# Designing a minibinder against the His-rich and Pro-rich face of a DinB-like protein

The target is a DinB-like domain-containing protein from Emticicia, and the sequence used here may be one domain of a longer chain. Proteins of this family are typically helical bundles, and many hold a metal ion through histidines.

Target sequence: MSPTEVYPNLETIVNQYINSLDDYSDEHFFFKTNDETWSLGQMYEHLTVSSQFFFLANCVRCLEKRKGQLGGEKTHFGEQQFKYGGFPPVKLKIPDAIRGPEPVAKTREEYKSILAKILVDSQNLIEAVSNDDGSYKALQVAMGWLDAKEWYYLHEMHYRHHLRQKTELENQVIS

The binder is a 65-residue minibinder: an N-terminal loop, two helices that supply most of the contacts, and a short C-terminal end.

Starting design: MEYYDWDNMTTEQIVEVLEPLLEELVEIFRELEEEEEEAEEAGDEEGLEDTREQMQEVRFVASEF

Backbone model:
């Protein structure tokens, strides 16, 4: 899917995350059902950190031709992911061997600003990503070698993927 | 090779696709931990930073399974 088609979808979805921030209290935003589940705030931290330091960072690496390589193939999982155009609707427990520190939630006002900036940065990338020939790729360890257009689309898929988790967490605090 | 249609698969079928990938990520992470230790011992600051960045990227991927 081209960046000109992806960005309107990304904008619609990210605005849902932004607008919801006004509907939460601090009590609800930071609430954890138990030590093994994220709060809404931790979900927002994961989304925004992933945007800045993983998805958009790798998209920019492809455009700048650094920390990747010319060419390379997707894995079978990567081909399936992009053919389907979405993450699988299942969540596995992260093995302790990989587990990093838990996300530390910021304030709702901070996420309004961060998400707004993510949209601006994503909009400003449309032209460069659209014109990129896809020859330089950055590795996604499960999906293989992805070009700038693929990293750009994967960013939207990630926000769309977490909408189920968002609804689930909201239900835990509203009920 | 089969293409996966997530909407037409059971949770069990999807888990069977994802579990081997997650196991492979654990193996990759273990290798990166060894590289991290070697870079620390050698005083290779650039290699250490690069390895830690890769370790964080494995965590980003694993968090979506």
């Amino acid at each position: 899917m081209s960046p000109t088609e992806v960005y309107p979808n990304l904008e619609t979805i990210v605005n849902q995350y932004i607008n919801s921030l006004d509907d939460y209290s601090d009590e609800h935003f930071f609430f954890k059902t138990n030590d093994e589940t994220w709060s809404l705030g931790q979900m927002y931290e994961h989304l925004t950190v992933s945007s800045q330091f993983f998805f958009l960072a790798n998209c920019v690496r492809c455009l700048e031709k650094r920390k990747g390589q010319l060419g390379g193939e997707k894995t079978h999982f990567g081909e399936q992911q992009f053919k389907y155009g979405g993450f699988p609707p299942v969540k596995l427990k992260i093995p302790d061997a990989i587990r990093g520190p838990e996300p530390v939630a910021k304030t709702r006002e901070e996420y309004k600003s961060i998400l707004a900036k993510i949209l601006v940065d994503s909009q400003n990338l449309i032209e460069a990503v659209s014109n990129d020939d896809g020859s330089y790729k950055a590795l996604q360890v499960a999906m293989g070698w992805l070009d700038a257009k693929e990293w750009y689309y994967l960013h939207e898929m990630h926000y769309r993927h977490h909408l189920r988790q968002k609804t689930e967490l909201e239900n835990q605090v509203i009920s | 090779m089969e293409y996966y249609d997530w909407d037409n698969m059971t949770t069990e079928q999807i888990v069977e696709v994802l579990e081997p990938l997650l196991e492979e990520l654990v193996e990759i992470f273990r290798e990166l931990e060894e590289e991290e230790e070697e870079a620390e011992e050698a005083g290779d600051e650039e290699g250490l930073e690069d390895t830690r960045e890769q370790m964080q990227e494995v965590r980003f991927v694993a968090s979506e399974f």

The site on the target has three characters. One is greasy and aromatic: Phe53, Phe54, Phe77, Tyr84 and the loop running from Phe87 through Pro101, rich in proline and aliphatic side chains. One is basic: Arg61, Lys67 and Lys83. The third is a histidine cluster, His46, His158, His161 and His162. In the starting design, the binder's loop lies near His76 to Pro89, helix 1 runs along the 88–98 loop, and helix 2 reaches Phe54, Arg61 and the histidines.

Structures and outcomes alike are computational estimates taken from predicted interfaces; none has been measured. Each mutant below carries several mutations and is compared with the template, the best design up to that point.

## The N-terminal loop, helix 1 and the histidine cluster

The first mutant carries W6A in the loop, L18V in helix 1, and R59K and S63V in helix 2. It is predicted to be a poorer binder than the template, which stays as it was. Trp6 packs on the target's Phe77, Tyr84, Pro88 and Pro89, and its side chain hydrogen-bonds to the backbone of Gly86; Ala6 keeps only Tyr84 and Pro89. Lys59 still lies against Ile98 and Gly100 but loses Arg59's hydrogen bond to the Ile98 backbone. Val63 gains contacts with Trp38, His46 and Ile94. A likely factor is that alanine is too small to replace the indole's nonpolar surface.

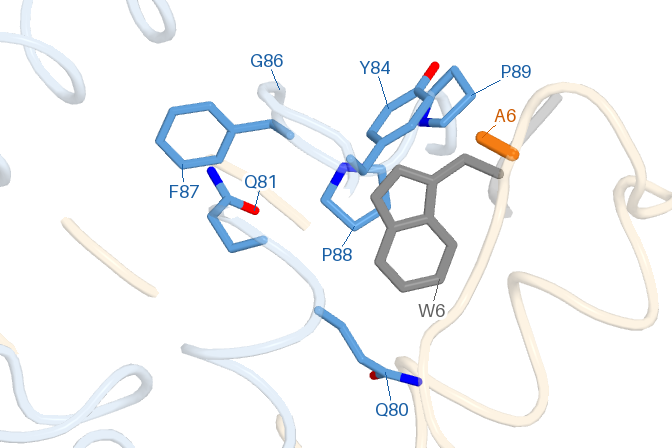
Close-up of W6A, with the old side chain in gray, the new one in orange and target residues including Tyr84, Gly86, Pro88 and Pro89 in blue. Each close-up shows one of several predicted models, with close polar atoms joined by dashes; the text follows the consensus of the predictions, so the two can differ.

The next mutant combines L18D, F29M and R30H in helix 1 with E64D at the end of helix 2. Together they are predicted to leave binding to the target about unchanged, and the template is kept. Asp64 retains all of Glu64's contacts: hydrogen bonds to the target's His46, His158 and His162, and packing on Phe87. That fits a site that wants an acid beside histidines. Met29 still reaches Ile98, and residue 30 has little to touch either way. Asp18 gives up Phe77, Pro88 and Val90 for Leu92 alone, and the contacts do not show why this costs so little.

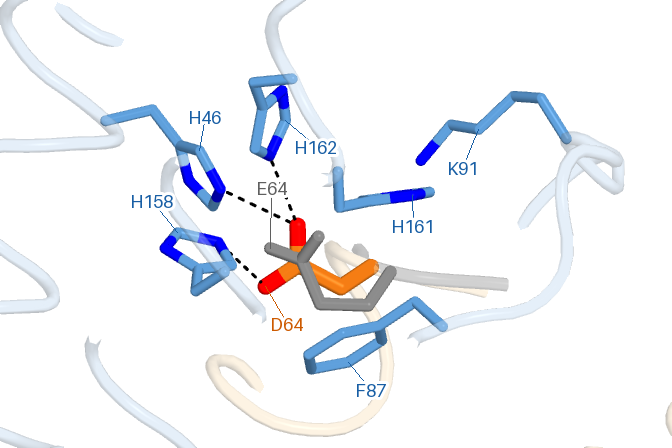
Close-up of E64D near the target's His46, Phe87, His158, His161 and His162.

## Helix 2 against Phe53, Phe54 and Val141

This mutant carries E2K and D7G in the loop, and F60W and S63A in helix 2. Carrying them, the complex with the target is predicted to be more stable than the template, so all four mutations go forward. Phe60 packs on the target's Val49, Ser50 and Phe54; Trp60 keeps these and adds Phe53. Ala63 makes a backbone hydrogen bond to Lys91. Lys2 loses the backbone hydrogen bond that Glu2 made to His76, and Gly7 gives up Asp7's hydrogen bond to Tyr84. The larger aromatic at 60 probably suits this nonpolar patch, though the four changes cannot be separated.

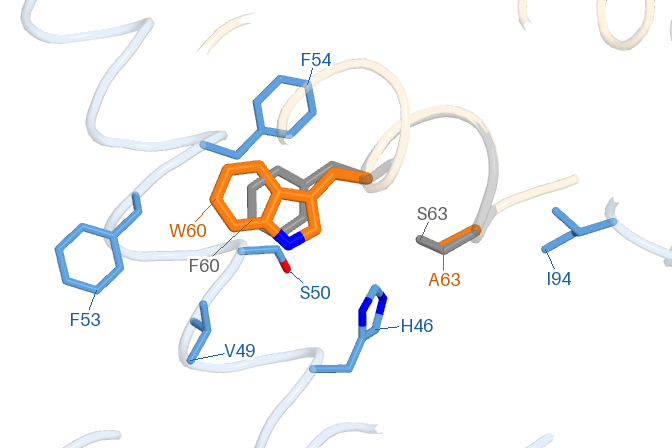
Close-up of F60W and S63A, with target residues including His46, Val49, Phe53, Phe54 and Ile94.

On this new template, the next mutant has Y3N, W6F and G7A in the loop and W60D in helix 2. In silico, its affinity declines relative to the template, which is retained. Asp60 touches only Phe54, where Trp60 also covered Val49, Ser50 and Phe53; a charged side chain is probably a poor match for that patch. Phe6 stays on Phe77, Gln80, Gln81, Tyr84 and Pro88, and its backbone bonds to Gln80, but the side-chain hydrogen bond to Gly86 and the packing on Phe87 and Pro89 are gone. Residues 3 and 7 have only marginal contacts.

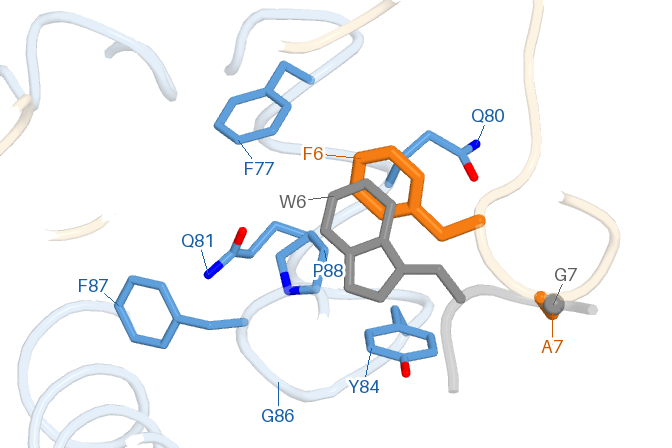
Close-up of W6F and G7A, with target residues including Phe77, Gln80, Tyr84, Gly86 and Pro88.

Next come M1D in the loop, T11Y and I14W in helix 1, and V61R in helix 2. The mutant is predicted to be a far poorer binder than the template, and none of its mutations is kept. Val61 sits on the target's Phe54, Gln140 and Val141. Arg61 in the binder loses Phe54 and lies instead along Phe77, Gln140, Val141 and Ala142, where its positive charge has mostly nonpolar neighbors, a plausible source of trouble. Trp14 adds Pro88 to Ile14's contacts with Pro89 and Val90, while Trp6 loses its hydrogen bond to Gly86.

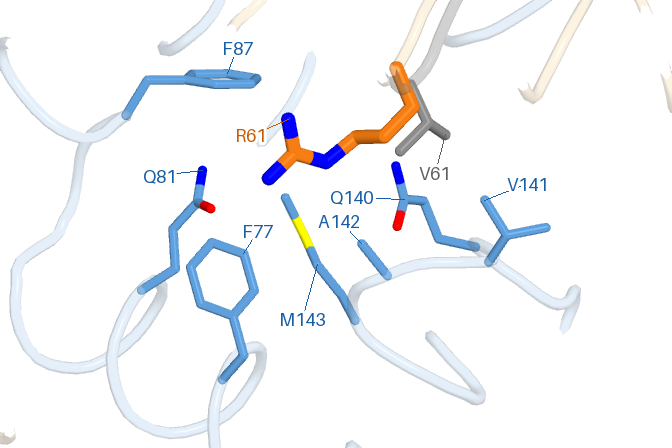
Close-up of V61R, with target residues including Phe77, Gln140, Val141 and Ala142.

## Helix 1, the C-terminal Phe65 and the acidic edge

The next mutant joins F29I in helix 1 with V61I, A62V and F65L at the end of the chain. These mutations are predicted to weaken binding to the target, and the template stands. Ile29 and Ile61 keep the contacts of the residues they replace, and Val62 adds Ile94 to Ile98. The clearest difference is at 65: Leu65 keeps the paired backbone hydrogen bond with Leu92 but loses Phe65's packing on Phe77 and Ala142. The loss of aromatic surface there may contribute.

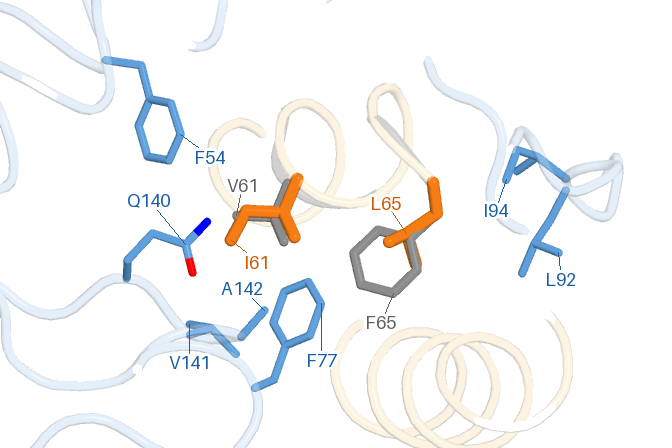
Close-up of V61I and F65L, with target residues including Phe54, Phe77, Leu92, Val141 and Ala142.

Y3Q and W6V in the loop are then combined with V17N and F29W in helix 1. Carrying these, the complex is predicted to be less stable than the template, which does not change. Val6 makes no lasting contact, so everything Trp6 did with Phe77, Gln80, Tyr84, Gly86 and the prolines disappears. Gln3 gains His76, and Trp29 gains Ala97 beside Ile98, but neither rescues the prediction. Valine probably offers too little surface to bridge these aromatic and proline residues.

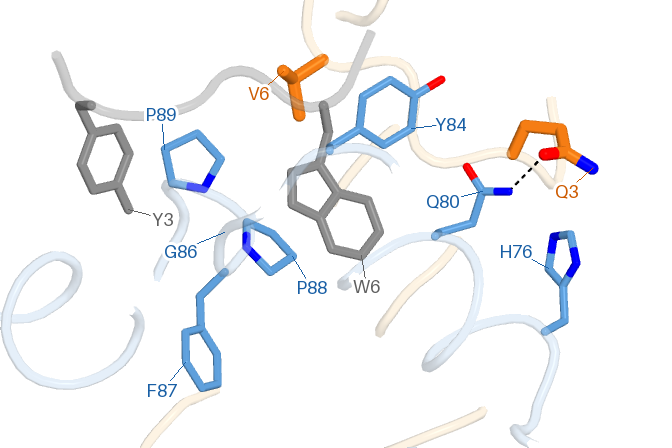
Close-up of W6V and Y3Q, with target residues including His76, Gln80, Tyr84, Gly86 and Pro88.

The following mutant has L21I and L22S in helix 1, and E57N and A62G in helix 2. In silico, its affinity drops below that of the template, which is carried on. Glu57 packs on the target's Phe54, hydrogen-bonds to Asn58 and forms a salt bridge with Arg61; Asn57 keeps only Phe54. Ser22 and Gly62 make fainter contact with Leu92, Pro95 and Ile98 than Leu22 and Ala62 did, while Ile21 still packs on Phe77. Removing the negative charge opposite Arg61 is one likely cost.

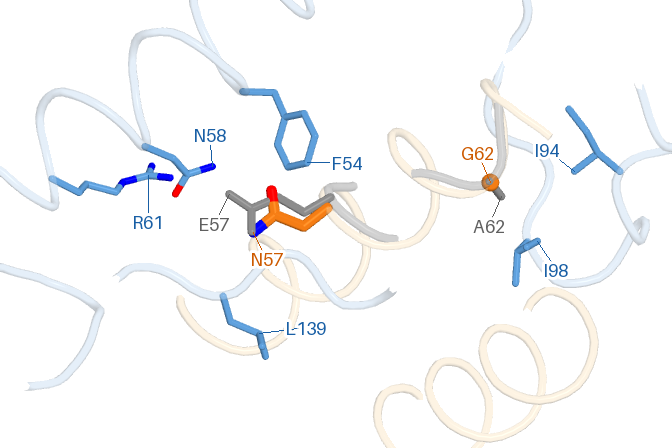
Close-up of E57N and A62G, with target residues including Phe54, Asn58, Arg61, Ile94 and Ile98.

## Val61, the aromatic at position 6 and the Glu64 contacts

V17A and V26F in helix 1 are tested with D50L and V61K in helix 2. The mutant is predicted to be a much poorer binder than the template, which remains in place. The model settles on no dependable arrangement, so there are no new contacts to compare. In the template, Val26 packs on Pro95 and Ile98, and Val61 on Phe54, Gln140 and Val141; Val17 and Asp50 are peripheral. As with arginine earlier, a positive charge at 61 seems ill-suited to this largely nonpolar spot, though three other changes accompany it.

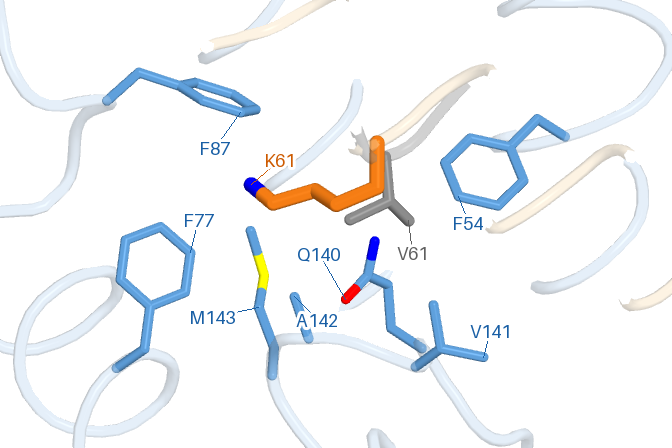
Close-up of V61K, with target residues including Phe54, Phe77, Gln140, Val141 and Ala142.

The next mutant brings W6V in the loop, I14L and E19I in helix 1, and E64Q in helix 2. Together they are predicted to weaken binding to the target, so the template is unchanged. Gln64 keeps Phe87 and gains a backbone hydrogen bond to His161, but loses the side-chain hydrogen bonds to His46, His158 and His162; a neutral amide may simply suit the histidines less than an acid. Val6 holds only Gln80 and Tyr84, and Leu14 loses Pro89. Residue 19 is marginal.

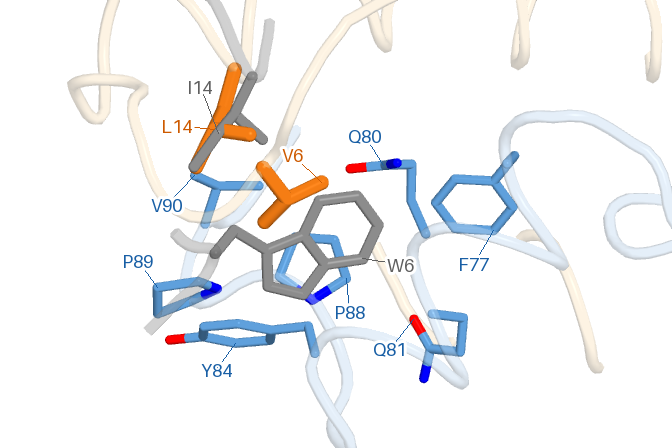
Close-up of W6V and I14L, with target residues including Phe77, Gln80, Tyr84, Pro89 and Val90.

W6Y in the loop, R30V in helix 1, and W60I and A62I in helix 2 come next. With them, the complex is predicted to be less stable than the template, which is kept. Tyr6 packs only on Pro88, despite being aromatic. Ile60 holds Ser50 and Phe54 but loses Val49 and Phe53, while Ile62 adds Ile94. Position 30 touches nothing before or after. Less nonpolar coverage at 6 and 60 is the likeliest explanation.

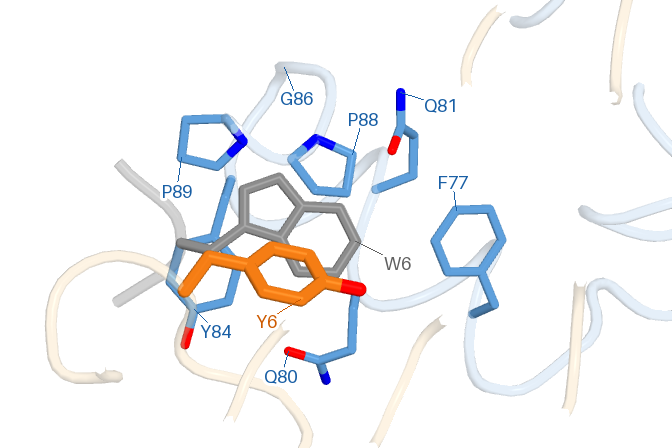
Close-up of W6Y, with target residues including Phe77, Gln80, Tyr84, Gly86 and Pro88.

Another mutant unites Y4W in the loop, L22H and F29V in helix 1, and E64N in helix 2. In silico, its affinity is far below the template's, and the template stays. Trp4 gains packing on His76, Phe77 and Gln80, and His22 and Val29 keep their predecessors' contacts. Asn64 still bonds to His158 but loses His46 and His162. Losing the acid's charge beside the histidines may matter, yet the contacts alone do not account for so large a drop.

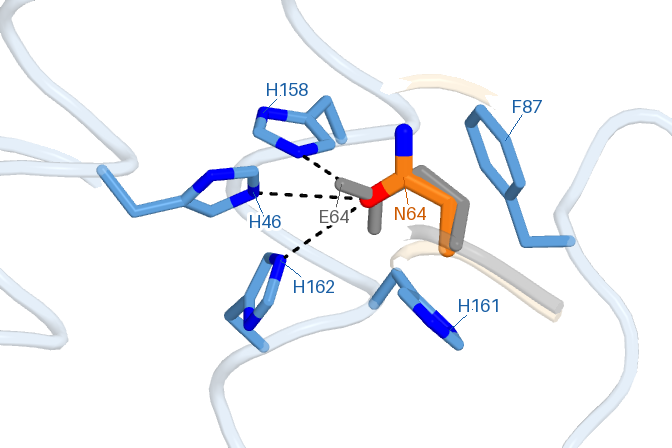
Close-up of E64N, with target residues His46, Phe87, His158, His161 and His162.

## The loop at residue 6 and helix 2 at residue 59

Y3N and W6F in the loop are now paired with R59Y and W60D in helix 2. The mutant is predicted to bind about as well as the template, which is not replaced. Tyr59 packs on the target's Ile98, Arg99, Gly100 and Pro101, where Arg59 touched only Gly100. Phe6 keeps Phe77, Gln80, Tyr84 and Pro88, and Tyr4 gains backbone hydrogen bonds to His76 and Gln80. Asp60 again retains only Phe54. One reading is that new aromatic contact at 59 offsets the loss at 60.

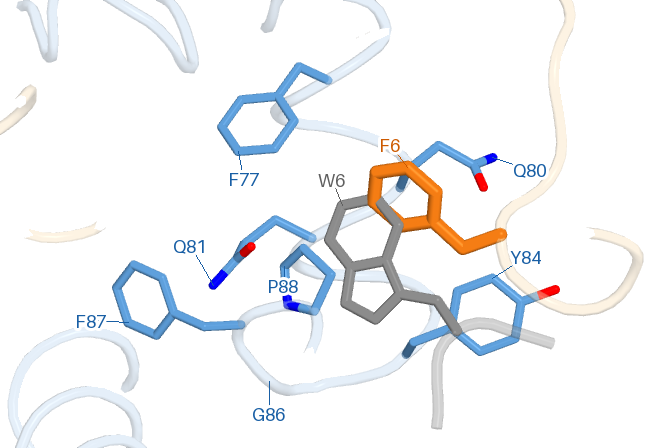
Close-up of W6F, with target residues including Phe77, Gln80, Tyr84, Gly86 and Pro88.

The next mutant has W6F in the loop, E19R and L25M in helix 1, and R59Y in helix 2. These mutations are predicted to strengthen binding to the target, and all four enter the template. Phe6, Tyr4 and Tyr59 make the same contacts as in the previous mutant, but Trp60 is intact here. Met25 adds Ile98 to Leu25's contact with Val141; Arg19 stays marginal. Contacts from Ile14 to Pro89 and from Leu18 to Pro88 are lost. Broader aromatic packing by Tyr59 is a plausible contributor, not a proven one.

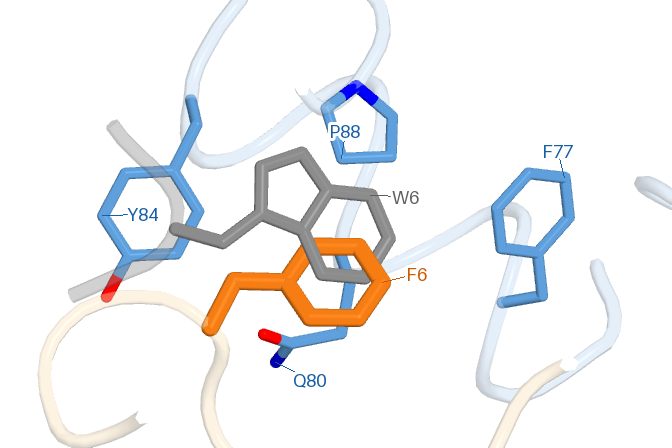
Close-up of W6F, with the old binder laid onto the new pose and target residues Phe77, Gln80, Tyr84 and Pro88.

Against this template come Y4N and F6I in the loop, and E53K and E57D in helix 2. Carrying them, the complex is predicted to be far less stable than the template, which is retained. Glu53 forms salt bridges with the target's Arg61 and Lys67; Lys53 places like charge near Arg61, where repulsion is expected. Asp57 keeps Phe54 but loses Asn58 and Arg61. Ile6 loses Phe77, Asn4 loses His76, and the binder's Asp5 lets go of Lys83 and Tyr84.

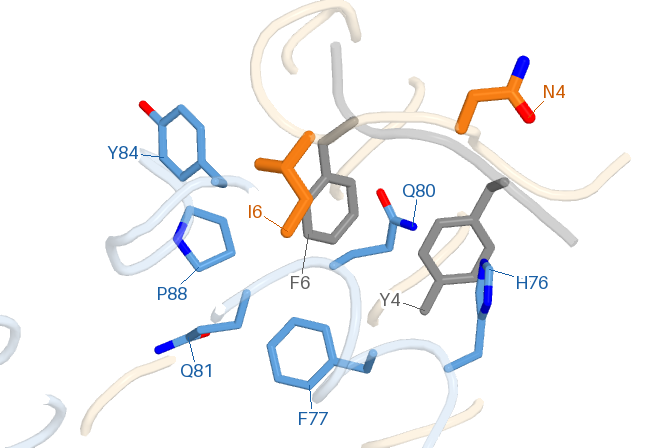
Close-up of F6I and Y4N, with target residues including His76, Phe77, Gln80, Tyr84 and Pro88.

## Both helices and the C-terminal end

Y3N in the loop and V15I in helix 1 are joined by E57S and Y59Q in helix 2. In silico, this mutant's affinity is lower than the template's, so nothing changes. Gln59 stays on Arg99 and Gly100 but leaves Ile98 and Pro101. Ser57 barely reaches Phe54 and has neither the hydrogen bond to Asn58 nor the salt bridge with Arg61. Ile15 matches Val15. The missing negative charge at 57 is a reasonable suspect, alongside the lost aromatic at 59.

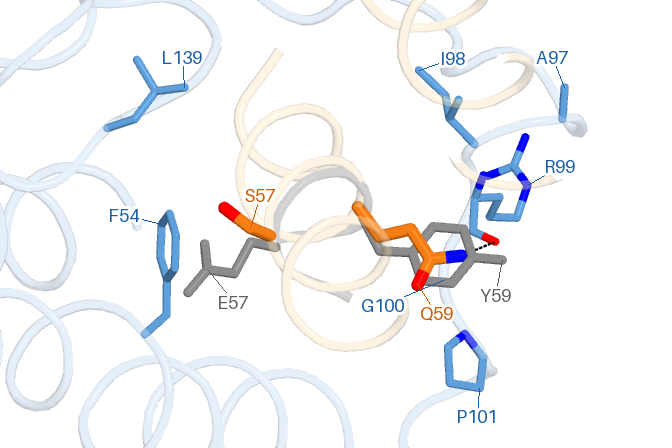
Close-up of Y59Q and E57S, with target residues including Phe54, Ile98, Arg99, Gly100 and Pro101.

Then L18V and F29H in helix 1 meet E53A and A62E in helix 2. The mutant is predicted to be a far poorer binder than the template, which is left alone. Again no reliable arrangement emerges, so the new side chains cannot be placed. In the template, Leu18 packs on Phe77 and Leu92, Phe29 and Ala62 on Ile98, and Glu53 pairs with Arg61 and Lys67. Losing that negative charge may well hurt, but its share cannot be isolated.

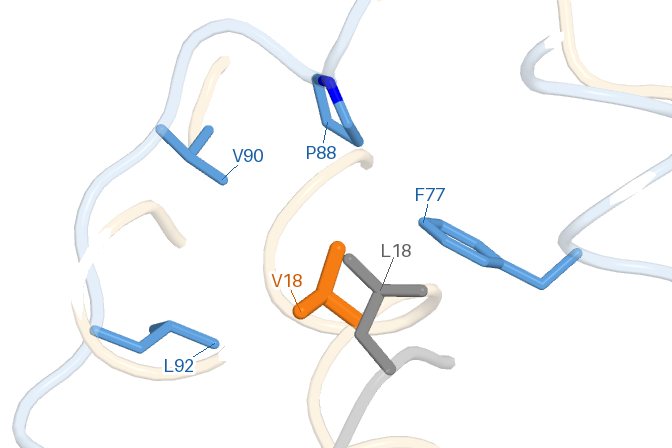
Close-up of L18V, with target residues Phe77, Pro88, Val90 and Leu92.

The last mutant carries F6Y in the loop, L22Y in helix 1, W60F in helix 2 and F65W at the C-terminal end. Together they are predicted to weaken binding to the target greatly, and the template is kept. Tyr6 loses Phe77 and Gln80 while gaining Pro89. Trp65 adds Phe87 but loses the paired backbone hydrogen bonding with Leu92. Phe60 retains all of Trp60's contacts, and Tyr22 gains Ile98. The added hydroxyl at 6 may sit poorly in nonpolar surroundings.

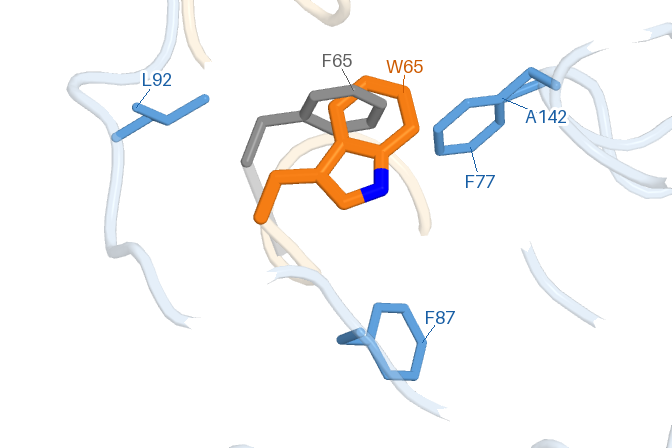
Close-up of F65W, with target residues Phe77, Phe87, Leu92 and Ala142.

The best design overall is therefore the mutant that brought in W6F, E19R, L25M and R59Y, on top of the earlier E2K, D7G, F60W and S63A. It is predicted to bind far better than the starting design.

Final design: MKYYDFGNMTTEQIVEVLRPLLEEMVEIFRELEEEEEEAEEAGDEEGLEDTREQMQEVYWVAAEF

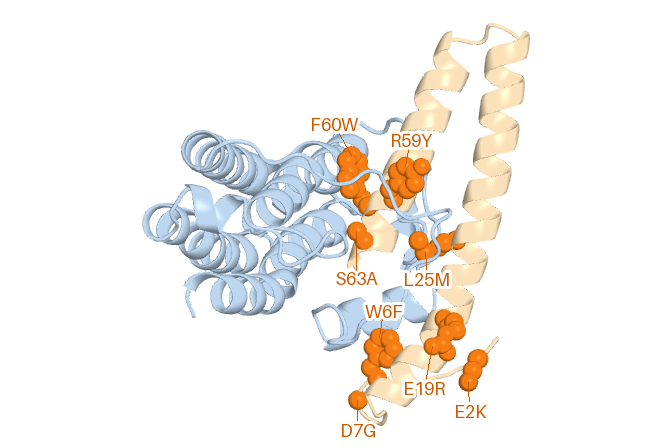
The whole final complex, with the target in pale blue, the binder in pale orange and the side chains that differ from the start as orange spheres.

## What this target wants from a binder

The predictions favor an aromatic, nonpolar side chain at position 6, facing Phe77, Tyr84 and Pro88. Phenylalanine is in the best design, while every mutant with alanine, valine, isoleucine or tyrosine there fares worse. Phenylalanine also appears in a poorer mutant, so it is no guarantee.

On helix 2, they favor acids at 53 and 57 to meet Arg61 and Lys67; a shortened acid at 57 occurs only in a much poorer mutant. Position 64 also wants an acid for the histidines: aspartate is tolerated in one mutant, whereas glutamine and asparagine appear only in poorer ones. Tryptophan at 60 and tyrosine at 59 are the favored aromatics, with doubt, since each arrived among other mutations and Asp60 once passed without net loss. Position 61 is best left as a small nonpolar residue, and both positively charged replacements come with large predicted losses. Alanine suits 62, where glycine, larger aliphatics and glutamate all appear in poorer mutants.

Helix 1 is best kept mostly nonpolar along Val90, Leu92, Pro95 and Ile98, especially at 14, 22 and 26, though Asp18 shows that not every position is strict. Phe65 is worth keeping for both its packing and its backbone pairing with Leu92. Because mutations were always tested in groups, these are preferences to test singly, not settled rules.